# Substitutions at a nanobody interface with ribonuclease VapC

The only cysteine in the sequence of the target, ribonuclease VapC from Pseudomonadota, lay in a helix at the site examined here, among leucines, lysines and neighbouring loop residues. A nanobody directed at this site was varied stepwise, with each variant built on the best design so far. The structures, and every judgement that binding rose, fell or held, were computed rather than measured.

Target sequence: MIAVDTNILVRCLTLDDPAHVPAAKALLAHGDGVFVAKTVLLELEWVLRAAYKLSQPTIQSALEKLLGLPNLSVENPNHVAQALDGYSRGLDFADALHLAASPADEGLFSFDARFVSVAAAAGHLVRLAGSVPAAPGA

Starting nanobody: QVKLEESGGGLVQAGGSLRLSCAASGSTDDVQVMGWFRQAPGKEREFVADINTIIGTTYYADSVKGRFTIYRDNYKNTVYLQMNSLKPEDTAVYYCNAQVALEVDDYWGQGTQVTVSS

Predicted starting complex, target first:
Amino acid sequence: MIAVDTNILVRCLTLDDPAHVPAAKALLAHGDGVFVAKTVLLELEWVLRAAYKLSQPTIQSALEKLLGLPNLSVENPNHVAQALDGYSRGLDFADALHLAASPADEGLFSFDARFVSVAAAAGHLVRLAGSVPAAPGA
Amino acid sequence: QVKLEESGGGLVQAGGSLRLSCAASGSTDDVQVMGWFRQAPGKEREFVADINTIIGTTYYADSVKGRFTIYRDNYKNTVYLQMNSLKPEDTAVYYCNAQVALEVDDYWGQGTQVTVSS
């Protein structure tokens, strides 16, 4: 099983570098499997949004098609699936992935009130920092 | 599972114009790049022009830049190559090419002959 970095995935998704696209596609089709780390997915979404100016629905579709490849394995696939669901519901992808990777017992804390609100609407607990009440007894 | 059908080739005098068309059918929602290659007798297939719908760019080979224009009709999944100021060295079979994100193999048309006489 091989692993690929963000730039390999960018070439396969955007097709914007004819000199490198054939080699990138060949790696992604590796018959013994291809691994993608969560940190690579995190960077990939950012590159597509920030450098390529792609819309959220376009990026969502690209990530779903990538993760649907039969030879591809992703780090913590349950976290990634939850992150994509949160992303579809209005969370920033980084926020959704952080939330999915966080322990559920006391929740993830954030200063971002929008993150708290959107997460709650999607059924996930994110707590606003700086207004946390006194903790109850152990 | 993309099928490409070229049309618009033919015989034209040097300095003339032709417009090639390539219609894509089948599973076309994922086609991101459409373009043209050409092959003259005894030569390797060479890139001519393409259009990338994801990043909104066009690319041209130096030999055709300023003379050829590529554009796409997204409703019909059709790409056009407007060829102006044609030269005898533009004589070739022109092949439509389509690329799908995450797919290793490109899709190719059967080709259309362009012949430029002096």
């Amino acid at each position: 099983m091989i692993a690929v970095d963000t730039n390999i995935l960018v070439r396969c998704l955007t097709l914007d570098d004819p000199a490198h696209v054939p080699a990138a596609k060949a790696l992604l089709a590796h018959g013994d499997g291809v691994f993608v780390a969560k940190t690579v997915l995190l960077e990939l979404e950012w590159v597509l949004r920030a450098a390529y100016k792609l819309s959220q629905p376009t990026i969502q579709s690209a990530l779903e098609k990538l993760l649907g490849l039969p030879n591809l394995s992703v780090e913590n696939p349950n976290h990634v699936a939850q992150a994509l669901d949160g992303y579809s519901r209005g969370l920033d992808f980084a926020d959704a992935l952080h939330l999915a990777a966080s322990p559920a017992d006391e929740g993830l804390f954030s200063f971002d009130a929008r993150f708290v609100s959107v997460a709650a609407a999607a059924g996930h607990l994110v707590r606003l920092a700086g207004s946390v009440p006194a903790a109850p007894g152990a | 599972q993309v099928k490409l059908e070229e049309s618009g080739g033919g015989l034209v005098q040097a300095g003339g114009s032709l417009r090639l068309s390539c219609a894509a059918s089948g599973s076309t929602d994922d086609v991101q790049v459409m373009g043209w290659f050409r092959q003259a007798p005894g030569k390797e297939r060479e890139f001519v022009a393409d259009i990338n719908t994801i990043i909104g760019t066009t690319y041209y080979a130096d030999s055709v830049k300023g003379r050829f224009t590529i554009y796409r009709d997204n409703y019909k999944n059709t790409v056009y190559l407007q060829m102006n100021s044609l030269k005898p060295e533009d004589t070739a079979v022109y092949y439509c090419n389509a690329q799908v994100a995450l797919e290793v193999d490109d899709y190719w048309g059967q080709g259309t002959q362009v012949t430029v006489s002096s």

Numbering ran sequentially along each chain, not by an antibody scheme. In the binder's CDR1, D30 formed a salt bridge with target K65, while Q32 and V33 rested on target L15. In CDR2, N52 hydrogen-bonded to the backbone of target T14, I54 met target L54, and I55 lay against target D16 and Y52. CDR3 residues V100 to V104 reached target C12, L13, K25, K65 and L66.

## A101M

The model indicated that A101M weakened the interface. The alanine in CDR3 had rested on target L13. Methionine kept that contact and reached target A62, while binder D30 added packing against target K65. These gains did not explain the decline, although a longer side chain may have been hard to accommodate. Alanine was retained.

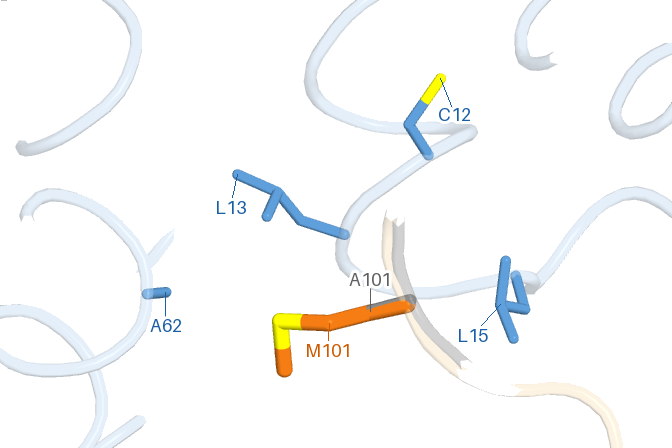
A101M beside target C12, L13, L15 and A62, with the old side chain in gray, the new one in orange and target residues in blue. Each close-up shows one of several predicted models, with close polar atoms joined by dashes; the description keeps to bonds found in a majority of the models.

## L102S

With L102S, the binder was predicted to rank far below the starting design. The leucine had packed against target C12, L13, K65 and L66, with a hydrogen bond joining its backbone to that of C12. The serine variant could not be placed reliably, suggesting that a small polar side chain was a poor substitute on this largely nonpolar patch.

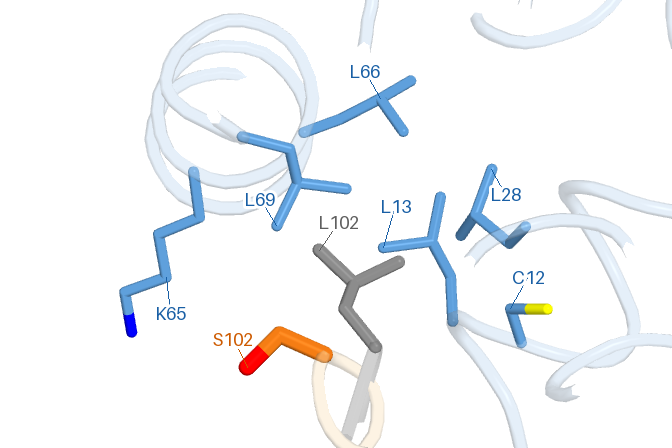
L102S laid onto the earlier design's pose, among target C12, L13, L28, K65, L66 and L69.

## D30N+L102I

There was reason to expect that D30N+L102I made binding weaker. Neutral N30 exchanged the salt bridge with target K65 for a hydrogen bond to target S61. I102 kept the backbone bond to target C12 but no longer packed against it, adding target L28 and L69 instead. Either the lost charge or the altered branching could have been responsible.

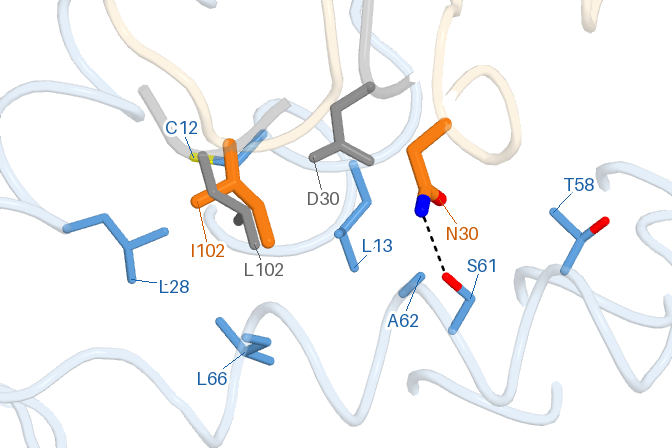
D30N+L102I with target C12, L13, L28, S61 and L66.

## D106Y

The D106Y variant probably bound less well, according to the prediction. D106 in CDR3 had only grazed target K25, and tyrosine merely brushed target V21, P22 and K25, while binder Q32 lost its contact with target L15. The ring may have gained too little to offset removing a negative charge near a lysine.

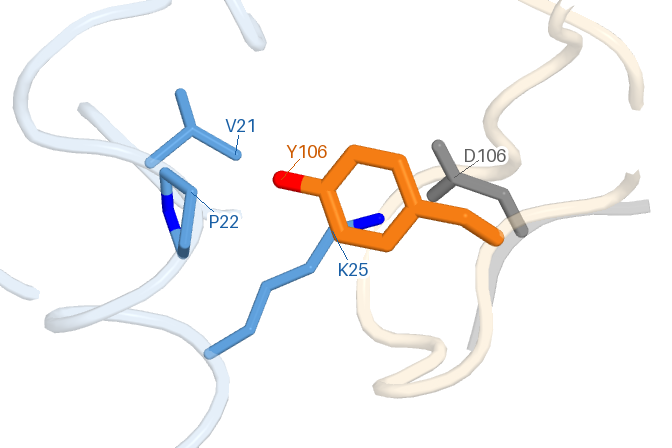
D106Y near target V21, P22 and K25.

## D30A

In the model, D30A weakened the interface. The salt bridge to target K65 disappeared and alanine found no lasting contact, although binder Y59 gained one with target P18. This single substitution supported the inference that the charge pair was useful, and D30 was kept.

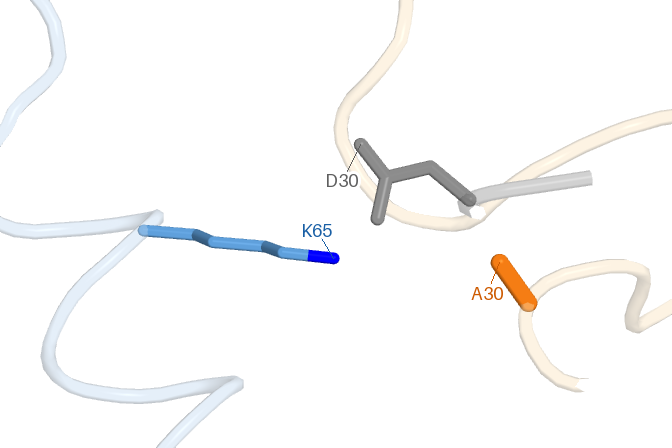
D30A beside target K65.

## I55K+A101G

With I55K+A101G, the binder was expected to fall far below the starting design. I55 had lain against target D16 and Y52, and A101 against target L13, but no dependable arrangement emerged for the variant. Lysine put a charge in place of a nonpolar contact, and glycine removed a methyl group and could have loosened CDR3. Their effects could not be separated.

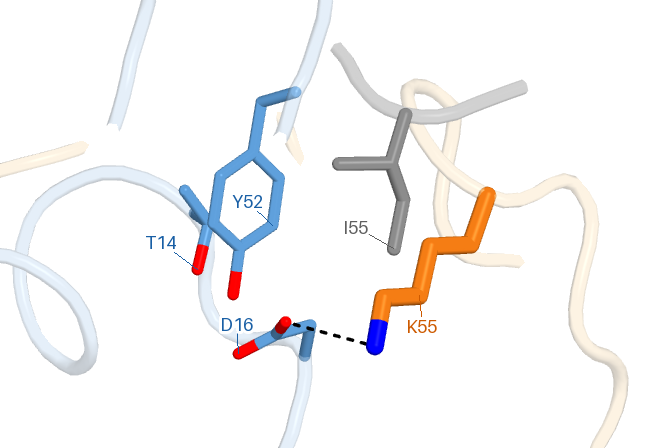
I55K with target T14, D16 and Y52.

## I55V+L102A

Much weaker binding was to be expected from I55V+L102A, and the position of the binder became uncertain. Both substitutions shortened hydrophobic side chains, one facing target D16 and Y52, the other target C12, L13, K65 and L66. Lost packing was a plausible cause, though neither substitution could be singled out.

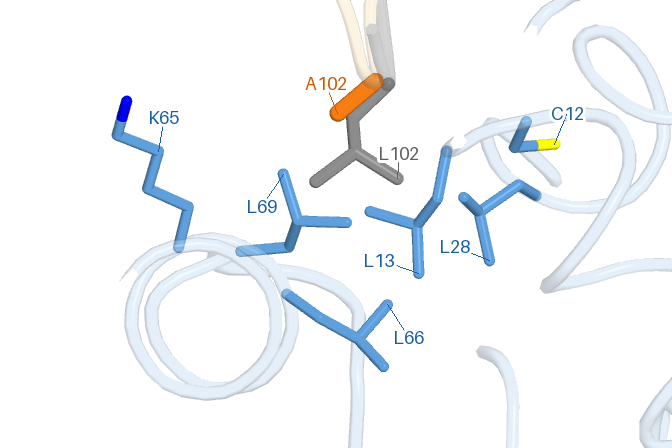
L102A laid onto the earlier design's pose, with target C12, L13, L28, K65, L66 and L69.

## A101L

The A101L variant was predicted to bind far worse. Alanine had fitted against target L13, whereas leucine left the complex without a trustworthy geometry. Taken with A101M, this suggested limited room, which flexible methionine might have tolerated better than branched leucine. The starting sequence remained the best design so far.

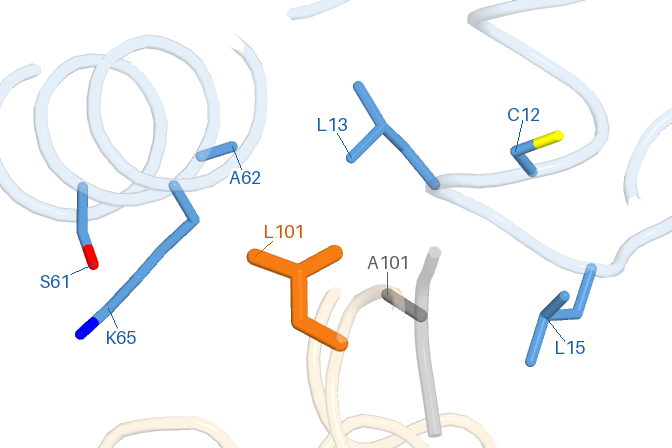
A101L among target C12, L13, L15, S61, A62 and K65.

## Q32R

The model indicated that Q32R strengthened the interface. Glutamine had touched only target L15. Arginine preserved that contact, packed against target T14 and hydrogen-bonded to the backbone of target L13. Binder D30 and I54 also gained packing against target K65 and T14, respectively. Arginine's length probably let its aliphatic stem lie along the surface while its tip reached a backbone carbonyl, an interaction that needs no acidic partner. Q32R was carried forward.

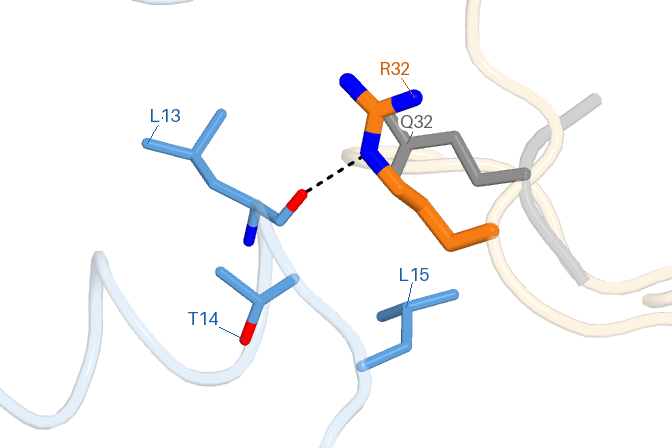
Q32R alongside target L13, T14 and L15.

## V33I+I54D

With V33I+I54D, the binder was predicted to rank far below the Q32R design. I33 firmed up a marginal contact with target L15, but D54 lost isoleucine's packing against target T14 and L54. Binder N52 also lost its hydrogen bonds to the backbone of target T14 and L15, and binder I55 left target Y52. The losses clustered in CDR2, as might follow from placing a carboxylate beside a leucine, but I54D was not tested alone.

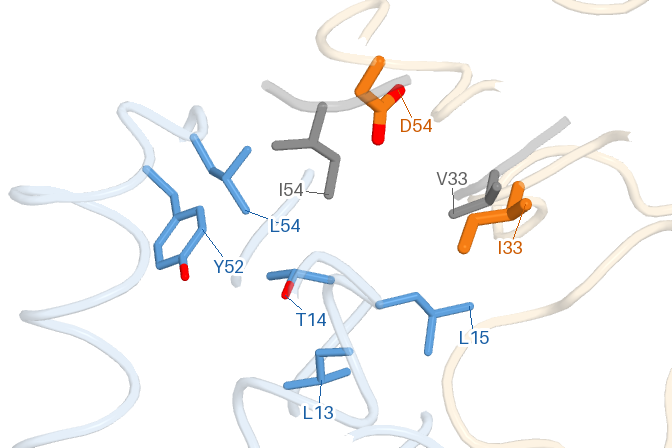
V33I+I54D with target L13, T14, L15, Y52 and L54.

## V100I

There was reason to expect that V100I made binding neither stronger nor weaker. Valine and isoleucine both skimmed target L15 and K25, so the extra carbon apparently added little. Binder I54 lost its contact with target T14 at no evident cost. The substitution was not adopted.

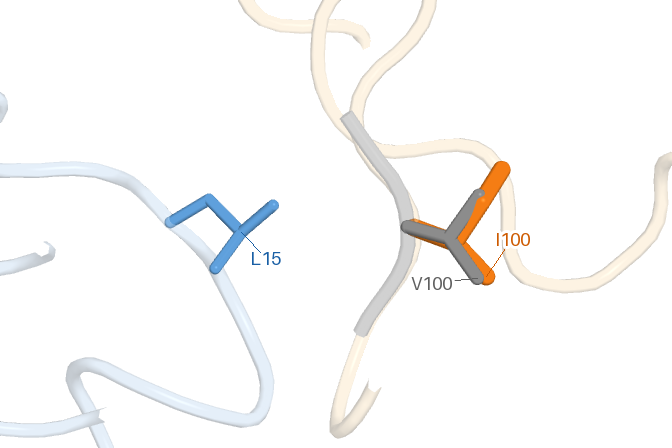
V100I beside target L15.

## R32M+I55L

The R32M+I55L variant probably bound worse, as modelled. Methionine, which has no side-chain hydrogen-bond donor, kept target L15 but lost the bond to target L13 and the packing against T14. L55 retained target Y52 but not D16. A new backbone hydrogen bond from binder V100 to target K25 apparently did not compensate, and either substitution could have contributed to the decline.

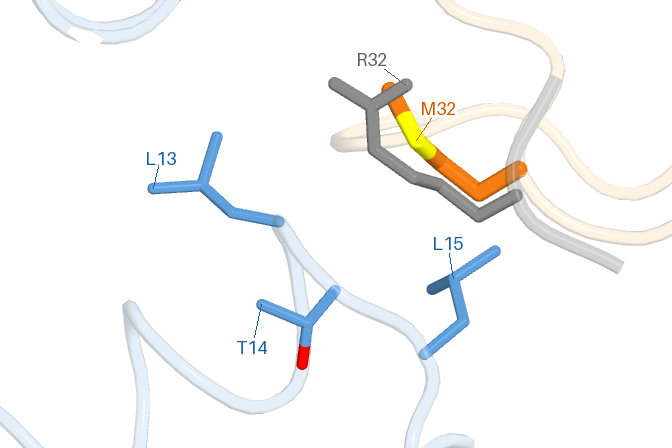
R32M with target L13, T14 and L15.

## Q99Y+L102K

According to the model, Q99Y+L102K greatly weakened the interface, and no reliable placement was found. Q99 had made only a glancing contact with target L15, whereas L102 had sat among target C12, L13, K65 and L66. A lysine there might have suffered from burial of its charge and repulsion by target K65, although the bulky tyrosine could also have interfered.

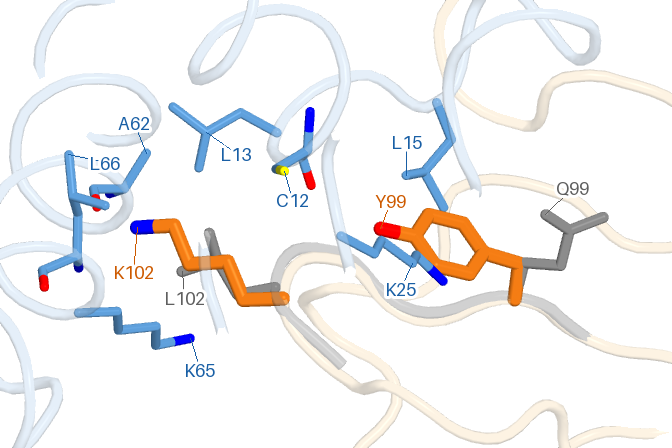
Q99Y+L102K laid onto the earlier design's pose, with target C12, L13, L15, K25, K65 and L66.

## V100R+A101I

With V100R+A101I, predicted binding fell below that of the best design so far. R100 formed a backbone hydrogen bond to target K25, and I101 added target C12 and A62 to the existing contact with L13. The contacts alone did not account for the result. Crowding at binder position 101 and an added positive charge near target K25 were both possible causes.

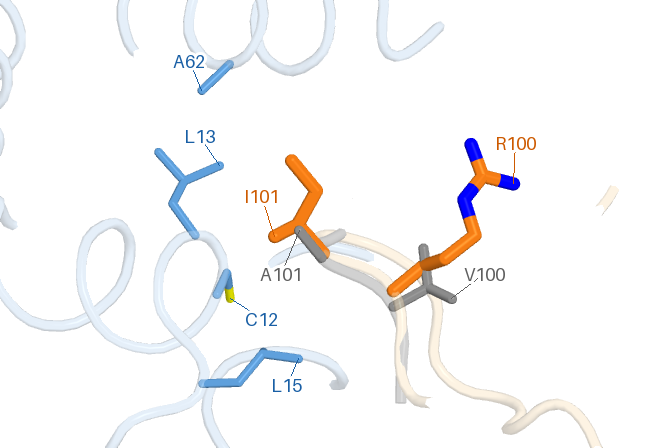
V100R+A101I near target C12, L13, L15 and A62.

## I54L+V104Y

There was reason to expect that I54L+V104Y made binding stronger. The binder's new L54 stayed against target T14 but gave up target L54. V104 had scarcely reached target K25 and A29, whereas Y104 packed against K25, plausibly by laying its ring along the lysine's aliphatic stem. Binder D106 gained a salt bridge with the same lysine, and binder N52 gained packing against target D16. The improvement belonged to the pair, and both substitutions were carried forward with Q32R.

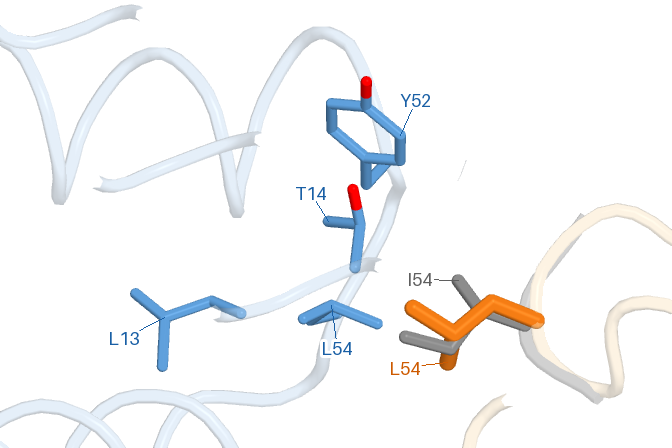
Binder I54L with target L13, T14, Y52 and L54.

## L102A

The L102A variant was computed to bind worse than the best design so far. Alanine preserved the backbone bond to target C12 and the packing against target K65, but no longer packed against C12, L13 or L66. Elsewhere, binder D30, V33 and L54 gained contacts with target S61, L15 and L54, respectively, while binder N52 and E103 lost theirs with target D16 and K25. Because the backbone bond to C12 survived, the result suggested that leucine's nonpolar bulk mattered in itself.

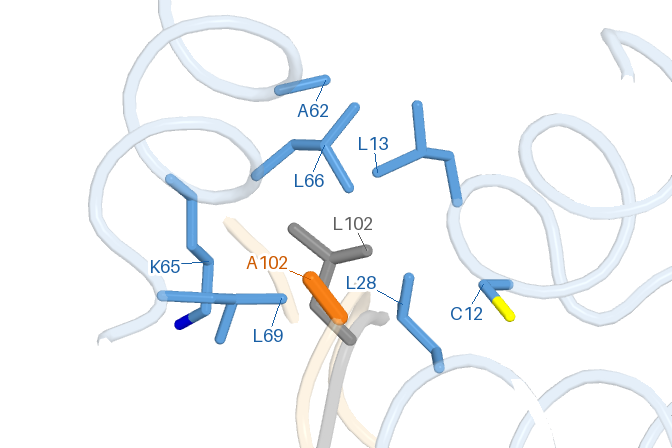
L102A among target C12, L13, L28, K65, L66 and L69.

## Y104D

The model indicated that Y104D weakened the interface. Although opposite in charge to target K25, aspartate hardly engaged it. The tyrosine's packing was lost, together with the backbone hydrogen bond from binder E103 and the salt bridge from binder D106 to that lysine. Nonpolar surface seemed more useful here than another acid in an already acidic loop, and tyrosine was kept.

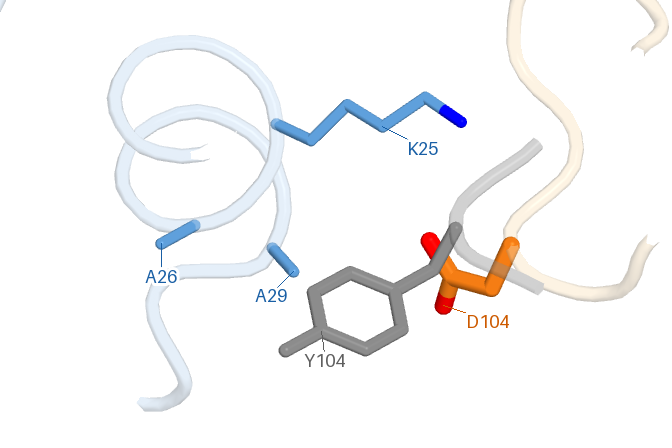
Y104D beside target K25, A26 and A29.

## Q32R+I54L+V104Y

The best design overall carried Q32R+I54L+V104Y. It was predicted to bind far better than the starting nanobody, and its interface was modelled with confidence.

Final sequence: QVKLEESGGGLVQAGGSLRLSCAASGSTDDVRVMGWFRQAPGKEREFVADINTLIGTTYYADSVKGRFTIYRDNYKNTVYLQMNSLKPEDTAVYYCNAQVALEYDDYWGQGTQVTVSS

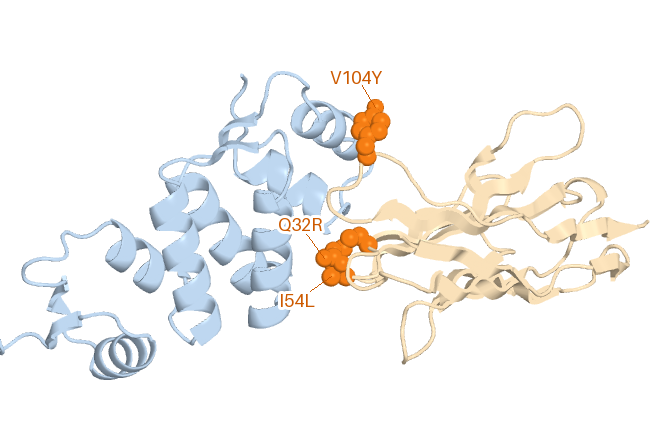
The whole final complex, with the target in pale blue, the binder in pale orange and the side chains of Q32R+I54L+V104Y as orange spheres.

The predictions favored a binder anchored by leucine at position 102, packed among target C12, L13, K65 and L66, with a small alanine beside it at 101. In CDR1, they favored aspartate at 30 to pair with target K65 and arginine at 32 to reach the backbone of target L13. In CDR2, the preferred arrangement placed aliphatic residues at 54 and 55 against target T14, D16 and Y52, with N52 bonded to the target backbone. Target K25 was best served by tyrosine at 104, aspartate at 106 and the backbone of binder E103.

Single substitutions argued against shrinking position 102, enlarging 101, removing the acid at 30 or 106, or adding one at 104. Charged residues at 54, 55 and 102 also appeared best avoided, although that evidence came only from paired substitutions.